How does a small protein grip a surface where greasy side chains sit beside charged ones? It must shield the hydrocarbon from water while leaving each charge either a partner or access to solvent. That is the problem facing this 83-residue helical minibinder, whose target is a DUF3572 family protein from Pseudomonadota. All structures and changes in binding here are computed, not measured.

Target sequence: MAEKPGRTSAEVAEIVAIRALAFLAGDPERLGQFLSESGIGPQTLRTAATDPRFLAGVLDFIVRDDATVKAFSDFSQFPPPTIAAACEALGGNVHG

Starting binder, the first lead: SLKEYIQVLIELHQIILEMFQEAMRRTPGDPEAQRMLRELLELFKPTMRKFARFFERLPGVSEEEKELIKEFVRLQRKVERAN

The predicted pose of the binder on its target:
Amino acid sequence: MAEKPGRTSAEVAEIVAIRALAFLAGDPERLGQFLSESGIGPQTLRTAATDPRFLAGVLDFIVRDDATVKAFSDFSQFPPPTIAAACEALGGNVHG
Amino acid sequence: SLKEYIQVLIELHQIILEMFQEAMRRTPGDPEAQRMLRELLELFKPTMRKFARFFERLPGVSEEEKELIKEFVRLQRKVERAN
């Protein structure tokens, strides 16, 4: 375990992303939109969650919309720059 | 449908709890990570309480939906006891 100045590392980004998943779990409209866009249903959620890119996809969904970033920031107490850095650290923007 | 929605919530909340527990296990020497994870858990508990209360008050639910609601409430109690 390395203690580094880069606390926006994969470890911190994972924790931010888990909290983001909890945020979506408490927000039915946004959760439904995320699952629909990702093609995830009740039977495929467990499998999707084992994909190493799953948590990156959660943060990518959140950062695309300013209102969603603000809502998650209010929920999590993470400032928007921290959320953006976590998304970058997980590689949520795989295609671009 | 209400059935599919409750099923998704059960599975999702179980997955979140598992991710929390694994992250806690992997970071025993990192007090900041432990603090961040415990804060996550404390945000997670009230969200589940709200859903449990909402589902328990729904009128006109089928027997299958009642069983799913019971399953969600059992999970909510499990999360409430996590530390």

## Variant 1: E4F

Q: If E4F were made, would binding to the target suffer?

A: Yes, predicted binding suffers. In the binder's first helix, E4 rests against target P42. Phenylalanine keeps that contact and adds target G41, so the contacts alone do not explain the decline. The starting design remains the current lead.

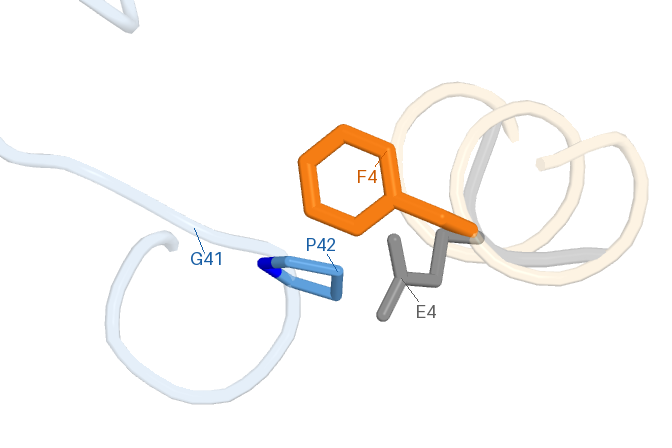
E4F beside target G41 and P42, with the old side chain gray, the new one orange and target residues blue. Throughout, dashed lines are the polar contacts of just the one model drawn; a bond that most other predictions lack is treated as absent in the text.

## Variant 2: V8I

Q: Any binding benefit from V8I?

A: Yes, a predicted benefit. In helix 1, valine touches target P42, while isoleucine, one carbon larger, also reaches target L35. The added hydrophobic burial probably outweighs the loss of a salt bridge between binder D30 and target R7. V8I is carried forward.

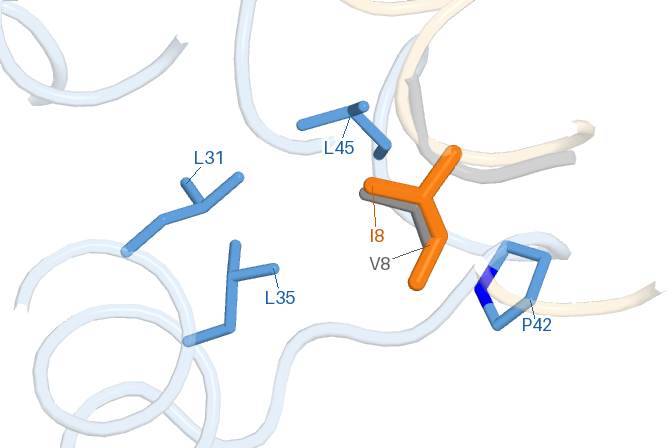
V8I among target L31, L35, P42 and L45.

## Variant 3: L37K

Q: Is L37K expected to enhance or reduce affinity?

A: It is expected to reduce it sharply. L37 in helix 2 lies against target I15, whereas lysine finds no lasting partner. Despite some gains elsewhere, contacts with target V12, I18 and P28 also go. A charged side chain probably suits this nonpolar patch poorly, and L37 stays.

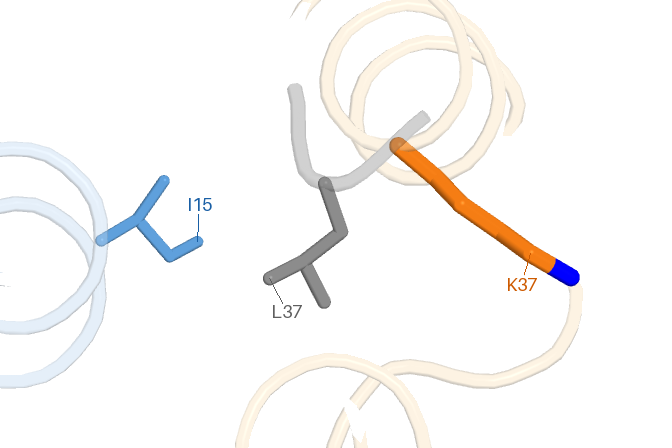
L37K beside target I15.

## Variant 4: L40T/F51Q

Q: What does L40T/F51Q do to binding?

A: It strengthens predicted binding. Both mutations lie in helix 2. Threonine keeps leucine's contacts with target I18 and R19 and adds a hydrogen bond to that arginine. Glutamine trades phenylalanine's packing against target A25 and G26 for a hydrogen bond to the A25 backbone. These bonds may outweigh some packing lost from helix 1, though neither mutation can be credited alone. Both join the current lead.

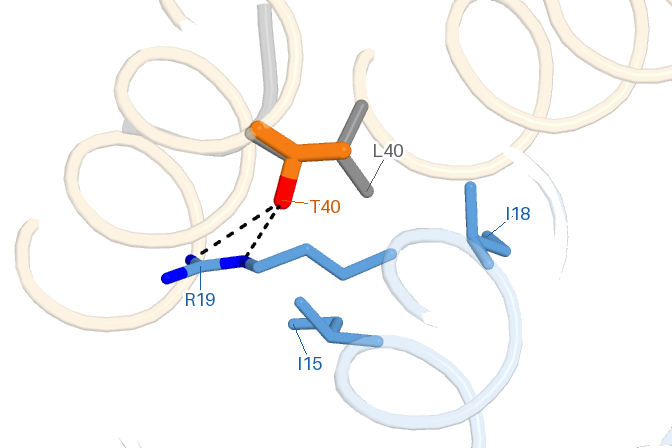
L40T with target I15, I18 and R19.

## Variant 5: I15D/T27K

Q: Is I15D/T27K a gain-of-affinity change?

A: No, predicted affinity falls steeply. Binder I15 in helix 1 nestles against target L45, R46 and A49. Aspartate keeps A49 and forms a salt bridge with R46, but loses L45. In the binder's loop, T27K gives up a faint contact with target E11. The cost of stripping water from aspartate is a plausible cause, although the pairing leaves that uncertain. Neither is kept.

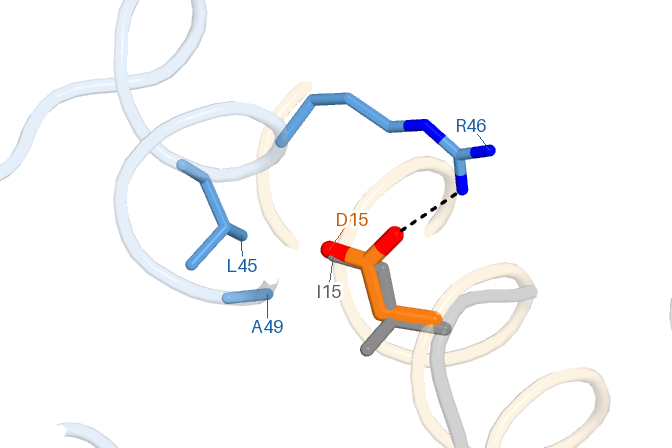
I15D with target L45, R46 and A49.

## Variant 6: H13I/R26E

Q: Would binding suffer with H13I/R26E?

A: No, it is predicted to hold steady. In helix 1, H13I loses a glancing contact with target A25, and R26E turns a salt bridge with target E14 into a meeting of like charges. New packing elsewhere, against target G41 and A22, may compensate. The current lead stands.

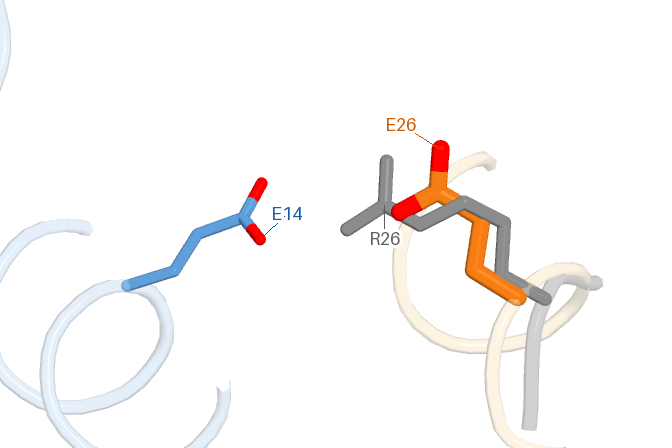
R26E beside target E14.

## Variant 7: E4A/D30S

Q: Does E4A/D30S bring any binding benefit?

A: Neither benefit nor harm is predicted. Alanine only brushes target P42, as E4 does in the current lead. In the binder's loop, serine replaces a like-charge approach to target E11 with a hydrogen bond, and binder T27 and A33 settle against that glutamate. This looks favorable, so the contacts leave the flat result unexplained. The pair is set aside.

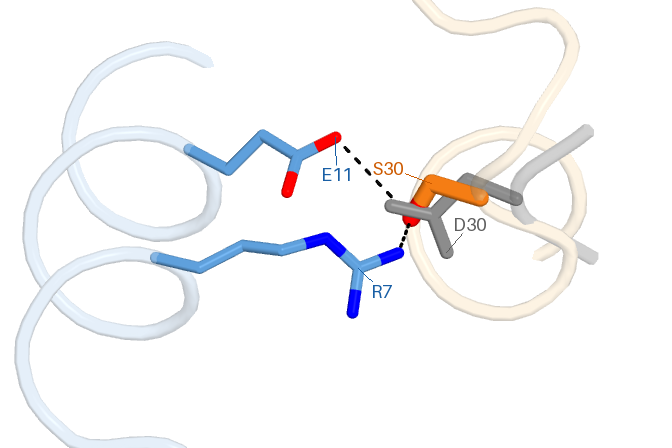
D30S with target R7 and E11.

## Variant 8: I15F

Q: Should we expect I15F to be affinity-enhancing or affinity-reducing?

A: It is expected to be reducing. The ring keeps target A49 but exchanges target L45 and R46 for L21 and F54, while binder M19 loses its own contact with F54. Together with the aspartate variant, this suggests that binder position 15 needs isoleucine's size and shape as well as its greasiness. Isoleucine stays.

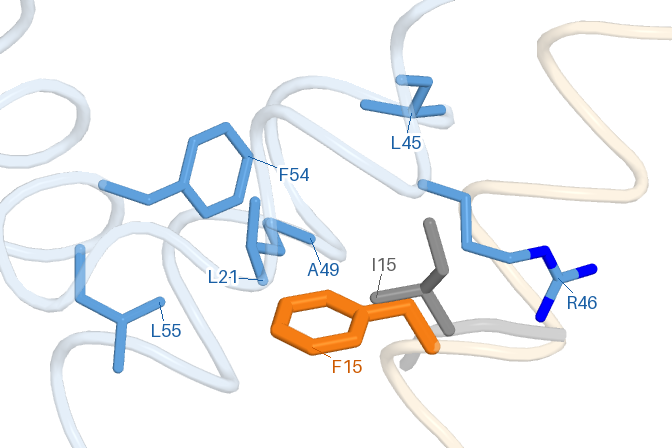
I15F among target L21, L45, R46, A49, F54 and L55.

## Variant 9: Q14E

Q: What does Q14E do to binding?

A: Nothing notable; modelled binding holds steady. Q14 in helix 1 grazes target R46, and glutamate makes a salt bridge to it. Binder E11 and E18 already pair with that arginine, so another acid may add little. The mutation is not kept.

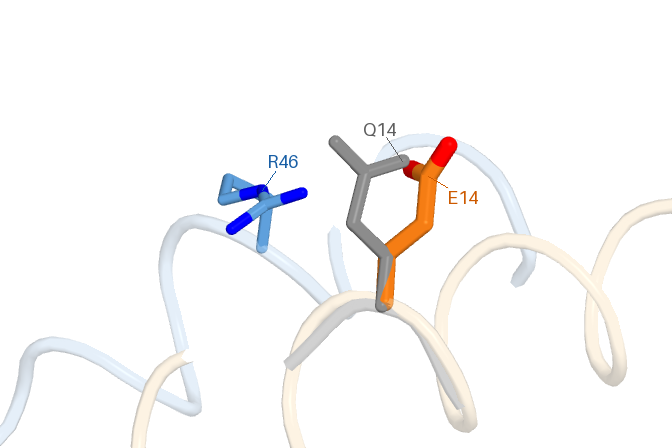
Q14E beside target R46.

## Variant 10: F20I/F44M

Q: Is F20I/F44M a gain-of-affinity pair?

A: Yes, predicted affinity improves. In helix 1, F20 has no stable target contact, and isoleucine only skims target I18. In helix 2, methionine touches target A22 as lightly as F44 does. Elsewhere, binder I8, L12 and I16 gain packing against target G41, L21 and A22 respectively, while binder L43 loses target S76. Removing bulky rings may let helix 1 seat more snugly, but the two effects cannot be separated. Both mutations enter the current lead.

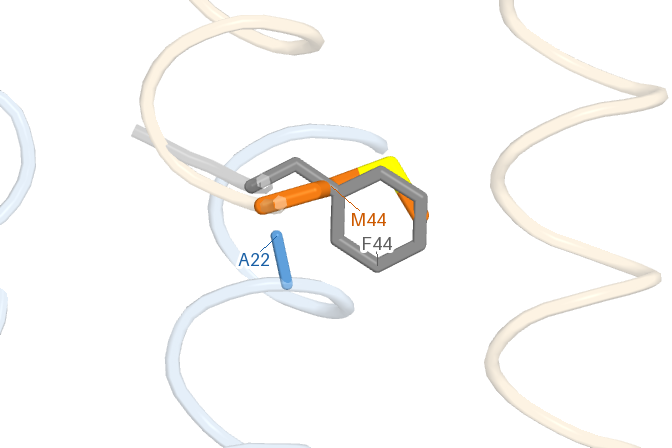
F44M beside target A22.

## Variant 11: Q7Y

Q: If Q7Y were made, would binding suffer?

A: No, computed binding stays level. Tyrosine in helix 1 leans on target P42, which glutamine hardly reaches. Binder I8 and E11 lose packing against target G41, L45 and R46, perhaps cancelling the gain. Q7 stays.

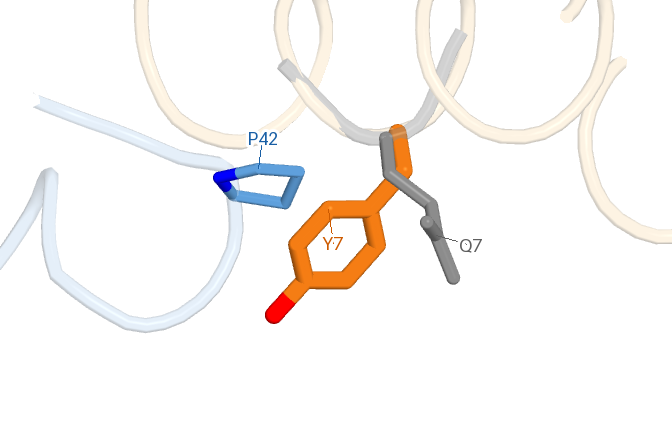
Q7Y beside target P42.

## Variant 12: L9H/Q51Y

Q: Any binding benefit from L9H/Q51Y?

A: No predicted benefit, and no harm. In helix 1, histidine grazes target A25 and L31 just as leucine does. Tyrosine preserves glutamine's hydrogen bond to the target A25 backbone. Some packing shifts elsewhere, but both positions seem to keep their roles. The current lead is unchanged.

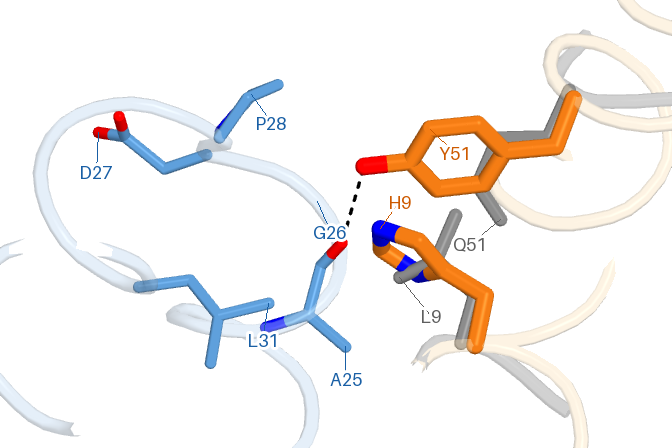
L9H and Q51Y with target A25, G26, D27, P28 and L31.

## Variant 13: Y5V/E11K

Q: Is Y5V/E11K expected to enhance or reduce affinity?

A: It is expected to do neither. In helix 1, Y5V loses contact with target P28. E11K gives up packing against target L45 and R46, along with the R46 salt bridge, and hydrogen-bonds to the target P42 backbone instead. That bond may compensate, or the lost contacts may matter little. Neither mutation is adopted.

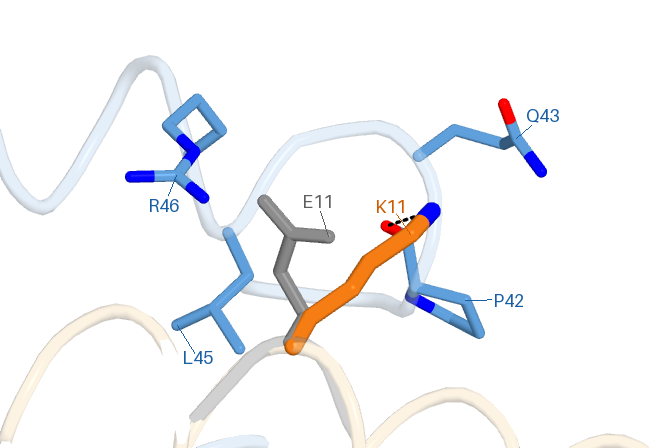
E11K with target P42, Q43, L45 and R46.

## Variant 14: I16V

Q: How does I16V affect binding?

A: Predicted binding holds steady. Although a carbon smaller, valine in helix 1 still meets target L21 and A22, which probably explains the tolerance. The current lead keeps I16.

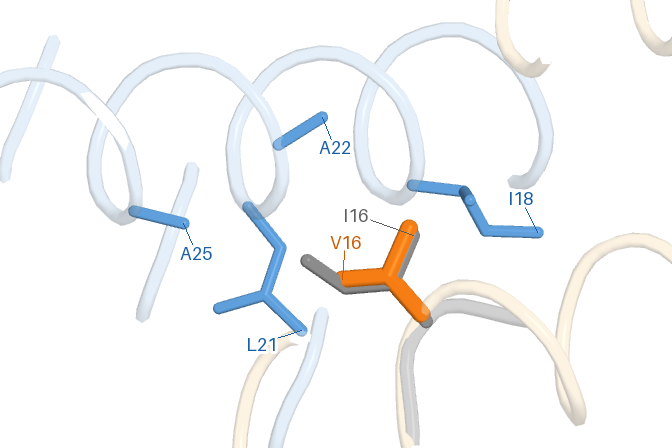
I16V among target I18, L21, A22 and A25.

## Variant 15: E4M/Q14E

Q: Does E4M/Q14E give a gain in affinity?

A: No, computed affinity is essentially unchanged. Methionine takes over E4's contact with target P42, and Q14E again turns a light touch on target R46 into a salt bridge. As Q14E alone is neutral on an earlier lead, E4M is probably neutral too. Neither is carried forward.

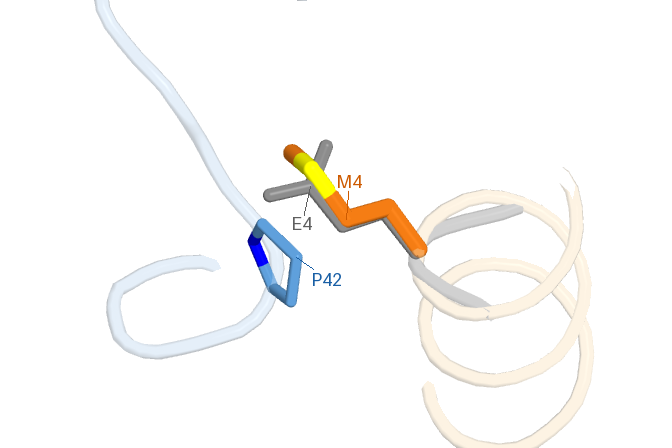
E4M beside target P42.

## Variant 16: I16V/K70R

Q: Would binding suffer if I16V/K70R were made?

A: No, it is predicted to stay about the same. Valine again preserves the contacts with target L21 and A22. K70R in helix 3 conserves the positive charge, and neither side chain engages the target steadily. The current lead stands.

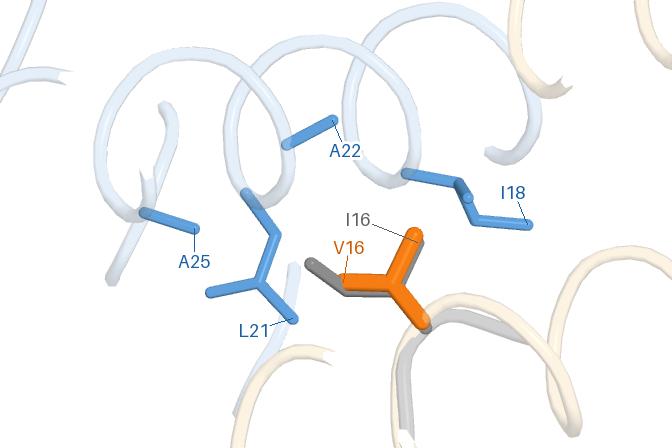
I16V with target I18, L21, A22 and A25.

## What this target wants

The best design overall comes from variant 10. It carries V8I/F20I/L40T/F44M/F51Q and is predicted to bind far better than the start, with a confidently modelled interface.

Final binder: SLKEYIQILIELHQIILEMIQEAMRRTPGDPEAQRMLRETLELMKPTMRKQARFFERLPGVSEEEKELIKEFVRLQRKVERAN

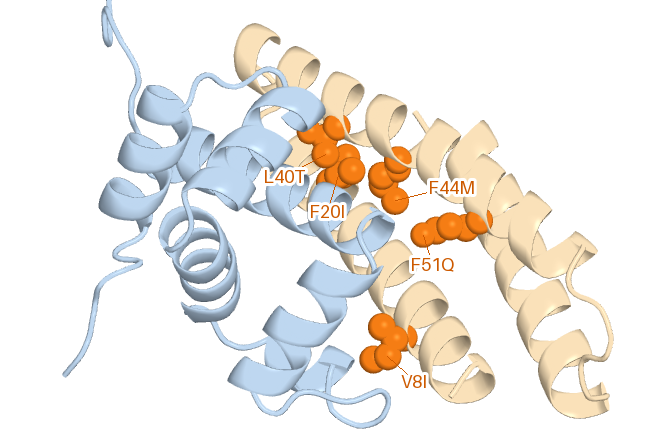
The final complex, with the target pale blue, the binder pale orange and side chains that differ from the start as orange spheres.

The predictions favor a nonpolar face built from binder I8, L12, I15, I16 and M19 in helix 1, with M36, L37 and L43 in helix 2. Single mutations support isoleucine at positions 8 and 15 and leucine at 37, while 16 also accepts valine. The roles of the others are inferred from contacts alone. Hydrogen-bonding side chains at binder positions 40 and 51 are favored as a pair, as are nonaromatic hydrophobic ones at 20 and 44.

Around this face, the modelled binder forms salt bridges with target R7, E14, R19 and R46, yet variants that add or remove a bridge often fare about the same. The predictions argue mainly against lysine at binder position 37, phenylalanine at 4 or 15, and probably aspartate at 15. They favor getting the hydrophobic fit first, then placing hydrogen bonds along its edge.